A binder to this site on the Treponema 3-hydroxymyristoyl/3-hydroxydecanoyl-(acyl carrier protein) dehydratase faces a mixed surface. Phenylalanines and aliphatic side chains lie among lysines, a histidine and exposed backbone, so covering the greasy parts risks stripping water from polar groups that then need new partners.

Target sequence: MIHGIGEEEVIEKSESSVSLRVKIPAESDYFDGHFPAFKLLPAVAQIDLLAHYAQKYFGLPLSTPSIKRFKFSGKILPDTVVIFSIHYDKEKGRVTFEVTDASDGKSYSSGGYSV

Starting sequence of the 87-residue minibinder: HIEDFIDALAELIKDSGMDVEYEVDPDDDLVNIVVYDNDDDPVPILIEILSVGGSYEYQAWLMDKGDPEHRELFRKIQDLMDEYLSQ

Modelled complex:
Amino acid sequence: MIHGIGEEEVIEKSESSVSLRVKIPAESDYFDGHFPAFKLLPAVAQIDLLAHYAQKYFGLPLSTPSIKRFKFSGKILPDTVVIFSIHYDKEKGRVTFEVTDASDGKSYSSGGYSV
Amino acid sequence: HIEDFIDALAELIKDSGMDVEYEVDPDDDLVNIVVYDNDDDPVPILIEILSVGGSYEYQAWLMDKGDPEHRELFRKIQDLMDEYLSQ
Repeated sequence: MIHGIGEEEVIEKSESSVSLRVKIPAESDYFDGHFPAFKLLPAVAQIDLLAHYAQKYFGLPLSTPSIKRFKFSGKILPDTVVIFSIHYDKEKGRVTFEVTDASDGKSYSSGGYSV
Repeated sequence: HIEDFIDALAELIKDSGMDVEYEVDPDDDLVNIVVYDNDDDPVPILIEILSVGGSYEYQAWLMDKGDPEHRELFRKIQDLMDEYLSQ
């Protein structure tokens, strides 16, 4: 459990990909100070979760990943359930991801980085 | 206000030899800004700006605290945000 985020549900898993259903609870301390007028999940929290899941499912280091072409295009509100879709190309040493809404598939963020 | 900040940020980043990308959410009230060194480097700085109630809430993060050039740029960015976004 990180920052009050509970255990994720594995929706699909293979050698090179994983899809995770994750509730972002209103109690998460990721929301502390972000923002007093309107709570939303910060971009850094999505990077933190990505790094955690990449380590857990693909054995990659927990160090801050080398981030390239990240897009943060939607607000993740308290108590939202999301899907983290993560793909690891071991031959190229590259991770790609997308975070979407579990109910309607709305995209919240996407990007990639090299490991 | 925010447009003036974005113009000033673009000039500051150009002088530092880095690039900036930004995304505006579908409601046009949240701006995410990624400041990055050239094509193969970690993102050193993230910025989020929320327009709410005729004012702004904003936060920036320094992702690479060990690099003196990134720390100095971050300080300048924070000063710029306070100049243009605080009301």

All structures and changes in binding described here are computational predictions, unconfirmed by experiment. Each design makes substitutions in the template, the best binder so far, and is compared with it.

## Design 1: D29→S + Q59→E

The binder's loop residue D29 forms a salt bridge with target K75, while Q59, on strand 4, rests against target H34 and F35. Computed binding is essentially unchanged. S29 hydrogen-bonds to K75, and E59 to H34 while still touching F35. The new hydrogen bonds may simply offset the lost charge pair. The starting design remains the template.

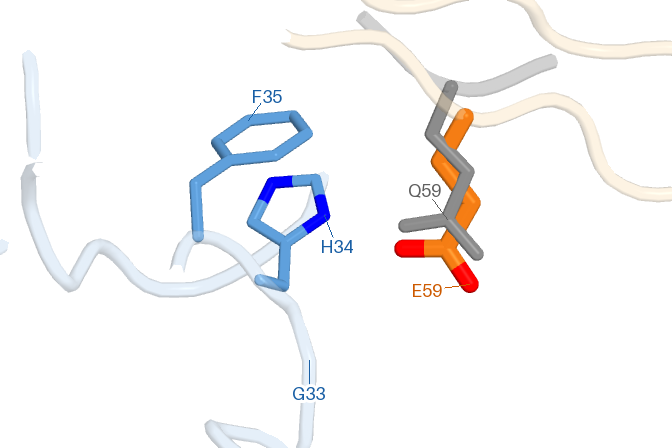
Q59→E beside target G33, H34 and F35, with the old side chain gray, the new one orange and target residues blue. Throughout, dashed lines are the polar contacts of just the one model drawn; the text follows the consensus of the predictions, so the two can differ.

## Design 2: P26→L + E57→W

Loop residue P26 grazes target S73. E57, on strand 4, touches target F35 and A37 and hydrogen-bonds to the A37 backbone. The pair is predicted to be tolerated, without gain, and is not kept. L26 finds no lasting partner, and W57 spreads over target F35, P36 and A37. Its broader contact may compensate for the missing hydrogen bond.

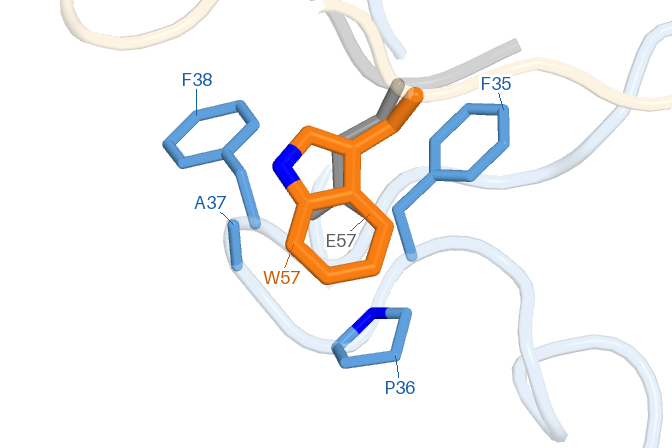
E57→W with target F35, P36, A37 and F38.

## Design 3: D40→N + E57→L + Y58→F

Besides replacing E57, this design changes two peripheral residues: D40 brushes target S66, and Y58 brushes target F35. It comes out far behind in the prediction, with no reliable placement on the target. Losing the E57 hydrogen bond seems an insufficient explanation, since tryptophan loses it too, and the cause stays open.

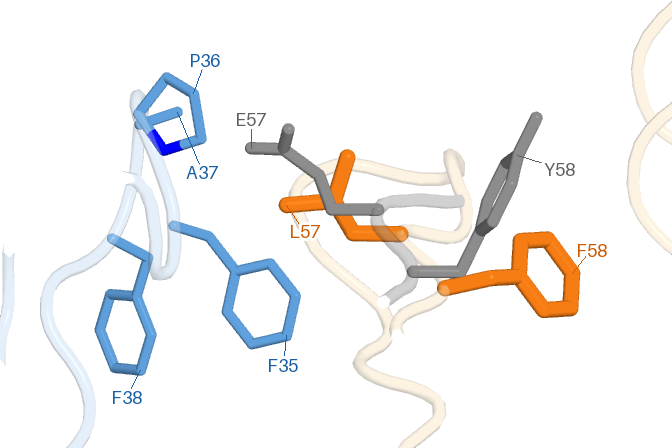
E57→L + Y58→F near target F35, P36, A37 and F38.

## Design 4: D25→E + D41→S + E48→L

Loop residue D25 pairs with target K75, and D41 lightly touches target S66. E48, on strand 3, lies against target P42 and A43, hydrogen-bonding to H34 and the A43 backbone. Computed binding goes down sharply, and the complex cannot be modelled with confidence. Leucine cannot make E48's hydrogen bonds, which makes it a suspect, though not the only one.

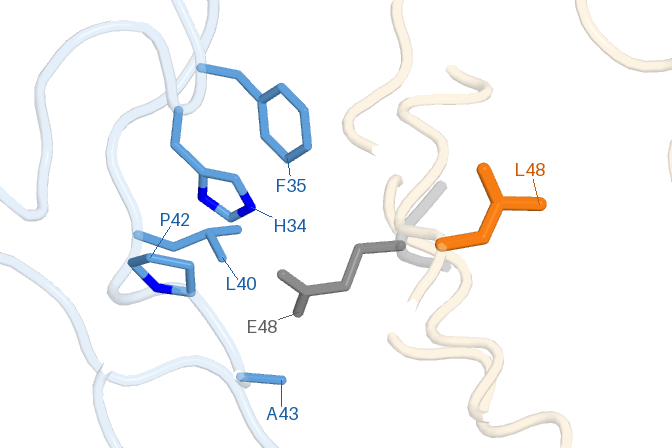
E48→L, overlaid on the earlier design's pose, with target H34, F35, L40, P42 and A43.

## Design 5: D25→N + L30→I

D25 is again replaced, along with L30 on strand 2, which contacts target L40 and K75. The design is expected to bind about as well as the template, which stays. I30 keeps both contacts, and N25 hydrogen-bonds to the target's F70 backbone. Binder D28 takes over from D27 in pairing with K75, suggesting that this acidic loop has spare partners for the lysine.

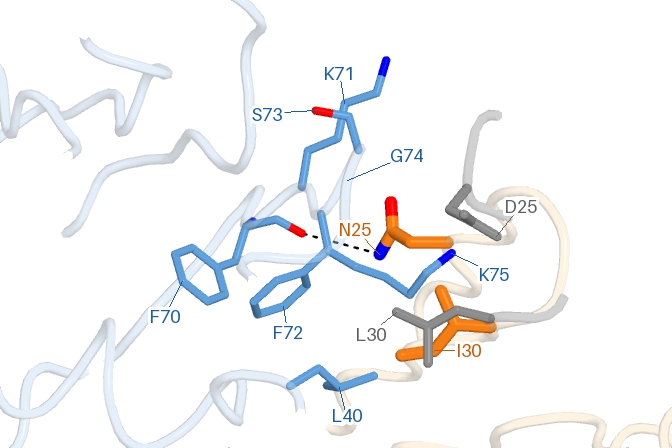
D25→N + L30→I with target L40 and the stretch from F70 to K75.

## Design 6: D40→E + E48→M

D40 sits at the margin near target S66, while E48 bonds to target H34 and the A43 backbone. These substitutions are predicted to weaken binding greatly, and no dependable pose emerges. Methionine has roughly glutamate's reach but no carboxylate, so filling the space may not be enough. D40→E could also contribute.

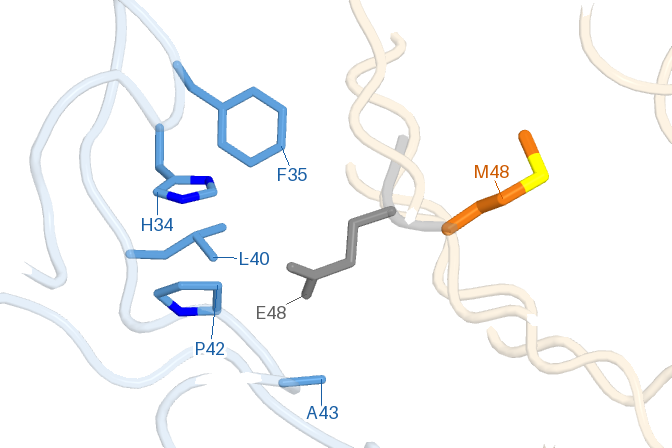
E48→M among target H34, F35, L40, P42 and A43.

## Design 7: D29→W + D40→Y + L50→M

D29 pairs with target K75, D40 skims target S66, and L50, on strand 3, nestles against target F35, F38 and L40. The result is expected to be a weaker binder. W29 leans on F38 and K75 without a salt bridge, Y40 makes no consistent contact, and M50 loses L40. The added bulk apparently fails to repay those losses.

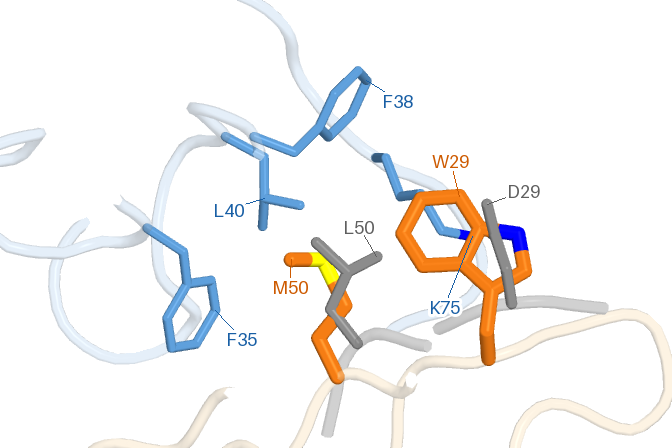
L50→M + D29→W with target F35, F38, L40 and K75.

## Design 8: E23→L + Q59→A

On strand 1, E23 lies along target K71, F72 and S73, while Q59 touches target H34 and F35. Predicted binding holds level, and the template is unchanged. Of these contacts, L23 retains only F72 and A59 only F35, so neither original polar side chain looks essential.

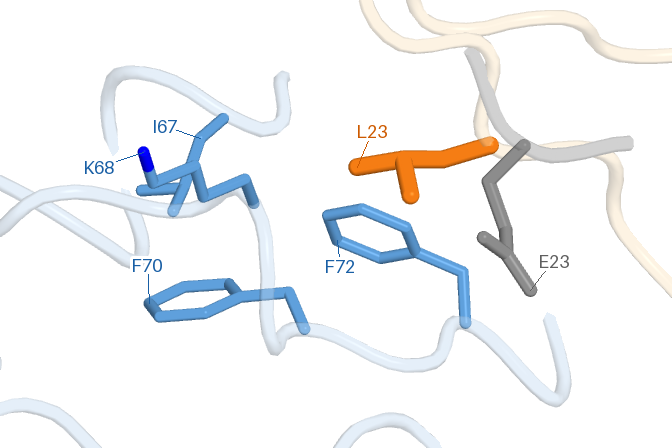
E23→L, with the old binder overlaid on the new pose, near target I67, K68, F70 and F72.

## Design 9: L30→D + L46→F

L30 contacts target L40 and K75, and L46, on strand 3, only just reaches target A43, V44 and I47. The combination is predicted to be severely damaging. F46 does reach target I47, I67 and F70, and binder D30 and D28 pair with K75, but D27 and D29 no longer do. Putting a charge in a nonpolar position, and crowding an already acidic loop, may outweigh the new packing.

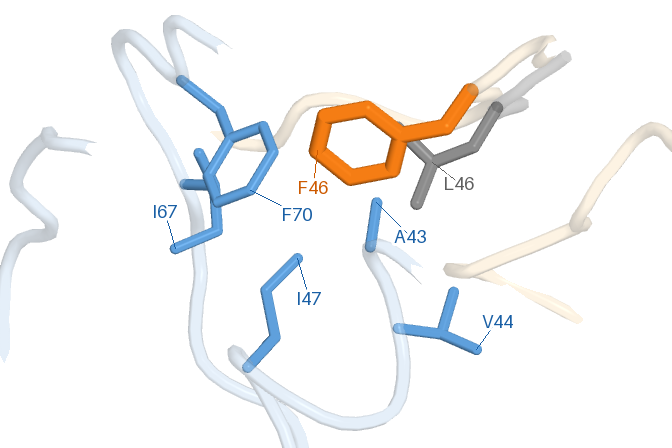
L46→F with target A43, V44, I47, I67 and F70.

## Design 10: D25→W + L30→K + E48→L

The outgoing residues supply a salt bridge to target K75 (D25), contact with target L40 and K75 (L30), and hydrogen bonds to target H34 and A43 (E48). Computed binding falls steeply, and the binder's position is uncertain. K30 might repel K75, and L48 again lacks hydrogen-bonding groups, but these effects cannot be separated.

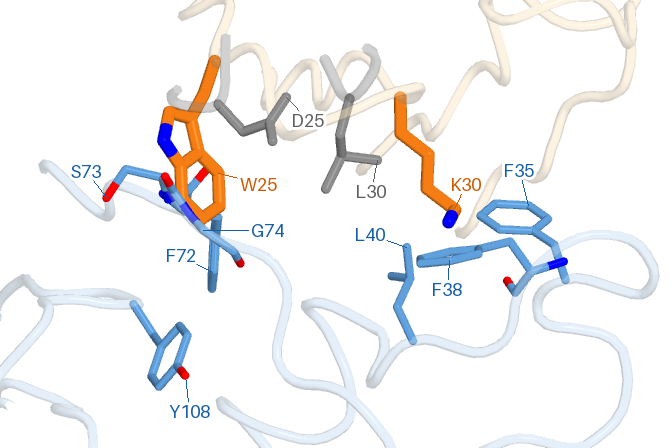
D25→W + L30→K, overlaid on the earlier design's pose, near target F35, F38, L40, F72, S73 and G74.

## Design 11: D27→G + L30→A + L46→A

Three side chains shrink: D27, which pairs with target K75; L30, beside target L40; and L46, at the edge of target A43, V44 and I47. A much weaker binder is predicted, with no trustworthy docking. Trimming both leucines may remove support from the interface or the binder's own fold, while glycine may loosen the loop.

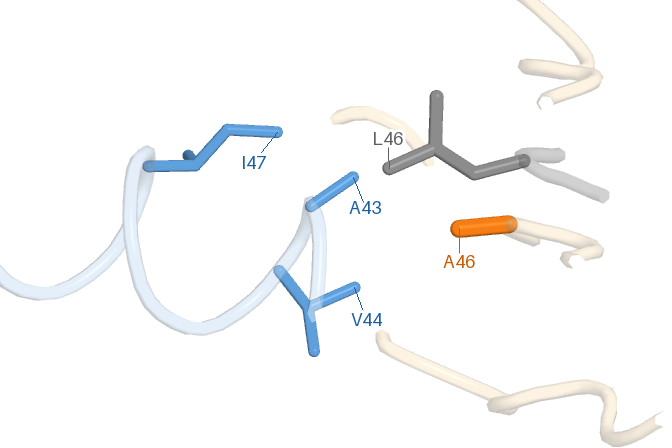
L46→A facing target A43, V44 and I47.

## Design 12: E48→K + E57→Q

Both glutamates hydrogen-bond to the target's backbone, E48 at A43 and E57 at A37. The design lands far behind the template in the prediction and has no well-defined pose. Lysine reverses the charge at position 48 and cannot accept hydrogen bonds, making it the likelier cause.

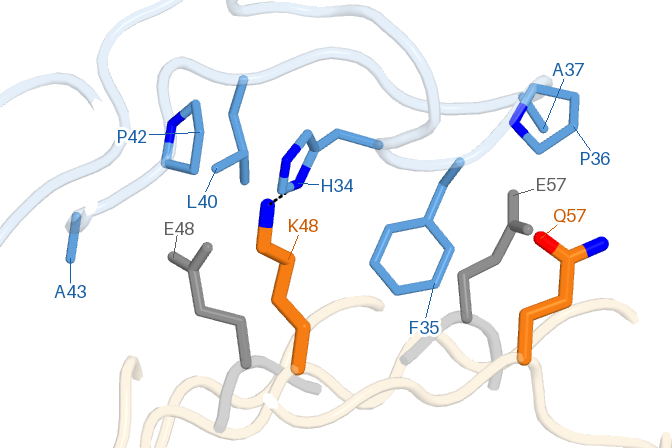
E48→K + E57→Q with target H34, F35, P36, A37, L40, P42 and A43.

## Design 13: E48→V + E57→Q

The same glutamates, facing target H34, A43 and A37, now become valine and glutamine. Binding is again predicted to weaken drastically, without a credible complex. Valine suits a strand but is short and nonpolar, so it probably leaves E48's partners unsatisfied. E57→Q, shared with the previous design, cannot be cleared.

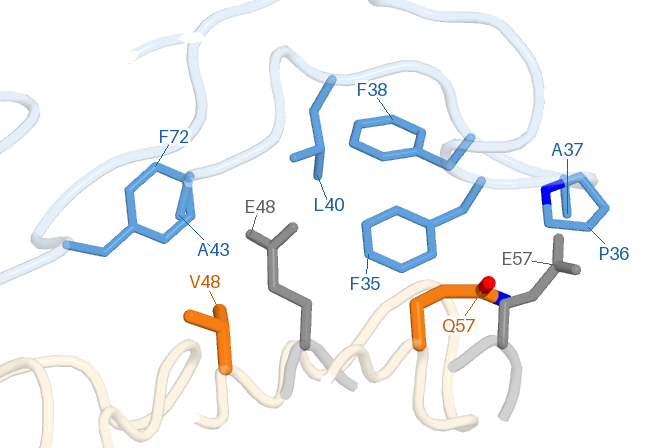
E48→V + E57→Q near target F35, P36, A37, F38, L40, A43 and F72.

## Design 14: V34→N + P42→V

Binder V34, on strand 2, makes glancing contact with target F70 and F72, and the binder's loop residue P42 rests on target S66. This design comes out ahead in the prediction and becomes the template. N34 hydrogen-bonds to the F70 backbone, V42 keeps the S66 contact, and binder E21 gains a salt bridge with target R69. An amide plausibly suits this exposed strand backbone, though removing the proline may also help.

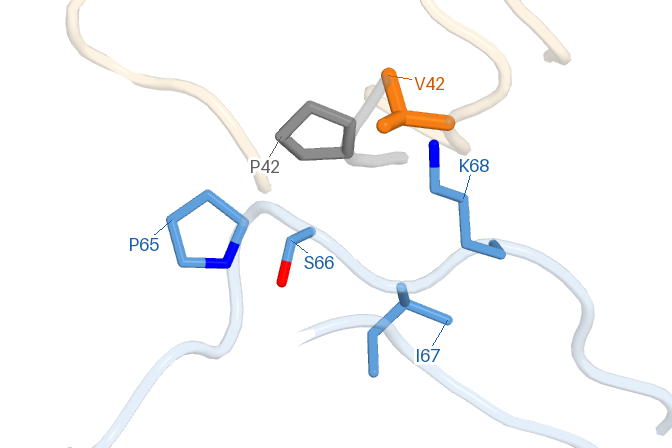
Binder P42→V beside target P65, S66, I67 and K68.

## Design 15: D27→E + N32→V + E48→Q

D27 pairs with target K75, N32 on strand 2 touches target F72, and E48 bonds to target H34 and A43. Computed binding drops far below the new template's. E27 and V32 preserve their predecessors' contacts. Q48 keeps the A43 backbone bond but loses the one to H34, which binder Q59 picks up. Even this close mimic of glutamate appears inadequate, hinting that the charge matters, although the other substitutions may share the blame.

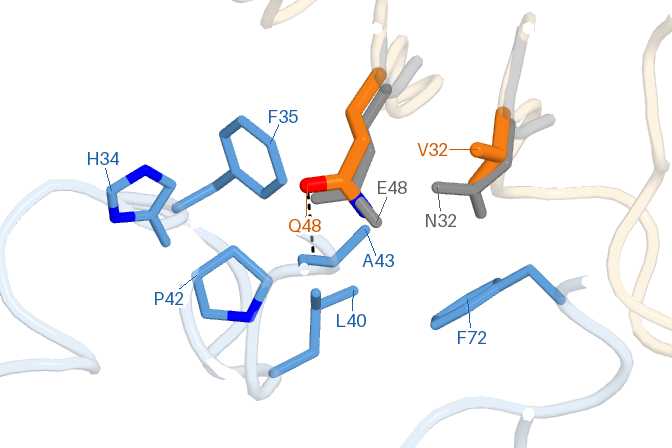
E48→Q + N32→V with target H34, F35, L40, P42, A43 and F72.

## Design 16: E23→F + Q59→E

In the current template, E23 touches only target K71, and Q59 touches target H34 and F35. The prediction shows no clear difference, so neither substitution is adopted. F23 extends onto target F72, while E59 hydrogen-bonds to H34 but leaves F35. The gain and loss may cancel, or both may be small.

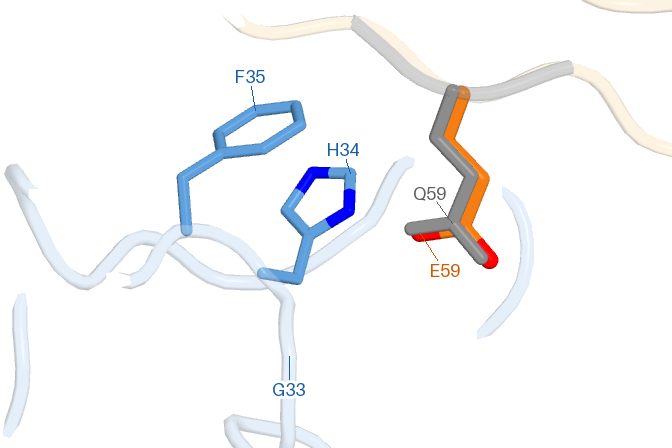
Q59→E next to target G33, H34 and F35.

## Design 17: E23→F + L30→V + Y36→V

E23 touches target K71, and L30 contacts target L40 and K75. Y36, on strand 2, lies against target R69 and hydrogen-bonds to it. Together the substitutions are predicted to strengthen binding, and they are kept. F23 covers K71 and F72, and V30 and binder D25 also meet F72. V36 has no persistent target contact, and binder E21 loses its salt bridge to R69. Closer packing around F72 may outweigh those losses, but no single substitution can be credited.

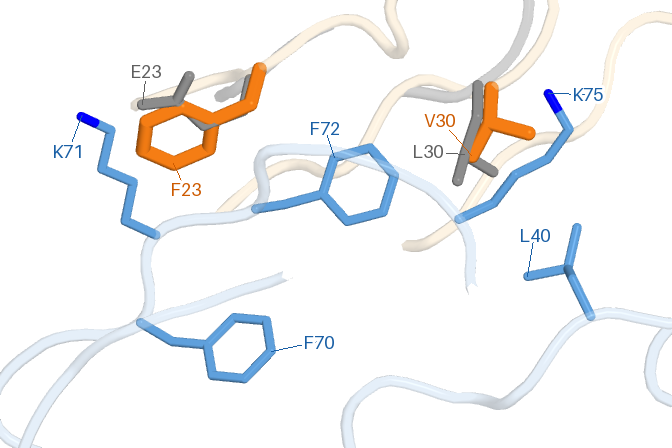
L30→V + E23→F with target L40, F70, K71, F72 and K75.

## What this target wants

Design 17 is the best overall, carrying E23→F + L30→V + V34→N + Y36→V + P42→V. It is predicted to bind far more strongly than the starting design, with a confidently modelled interface.

Final sequence: HIEDFIDALAELIKDSGMDVEYFVDPDDDVVNINVVDNDDDVVPILIEILSVGGSYEYQAWLMDKGDPEHRELFRKIQDLMDEYLSQ

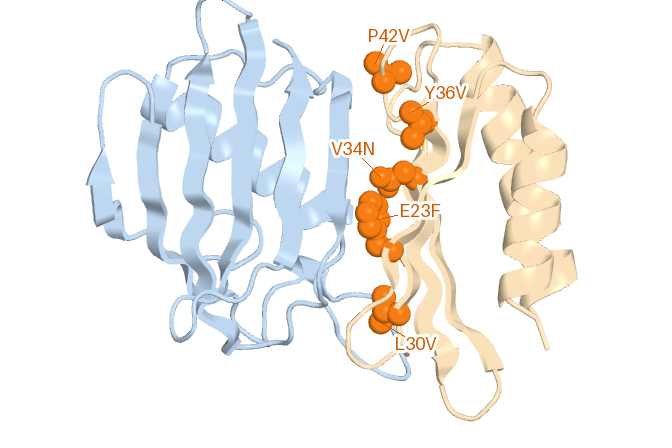
The final complex, with the target pale blue, the binder pale orange and the side chains that differ from the start as orange spheres.

The predictions favor keeping glutamate at binder position 48, where it hydrogen-bonds to target H34 and the A43 backbone. Every design replacing it fares far worse, though always with other substitutions present. They also favor an acidic loop, with binder D25, D27 and D29 around target K75, although losing one of these charges can be tolerated.

Along the target's strand, the favored arrangement surrounds F72 with binder F23, V30 and N32, and offers the N34 amide to the F70 backbone. In the final model, binder V43 also pairs backbone to backbone with target I67, and binder D41 forms a salt bridge with target K68. Nonpolar cover comes from binder L50 on target F35 and F38, V52 on target A37, and W61 and M63 on target V44.

Binder position 59 appears permissive, and 57 accepts tryptophan as well as glutamate. Position 30 seems to need a branched aliphatic side chain, since designs with a charge or alanine there fall far behind. Above all, the predictions argue against trading the polar anchor at position 48 for hydrophobic bulk, or assuming that extra contact alone means stronger binding.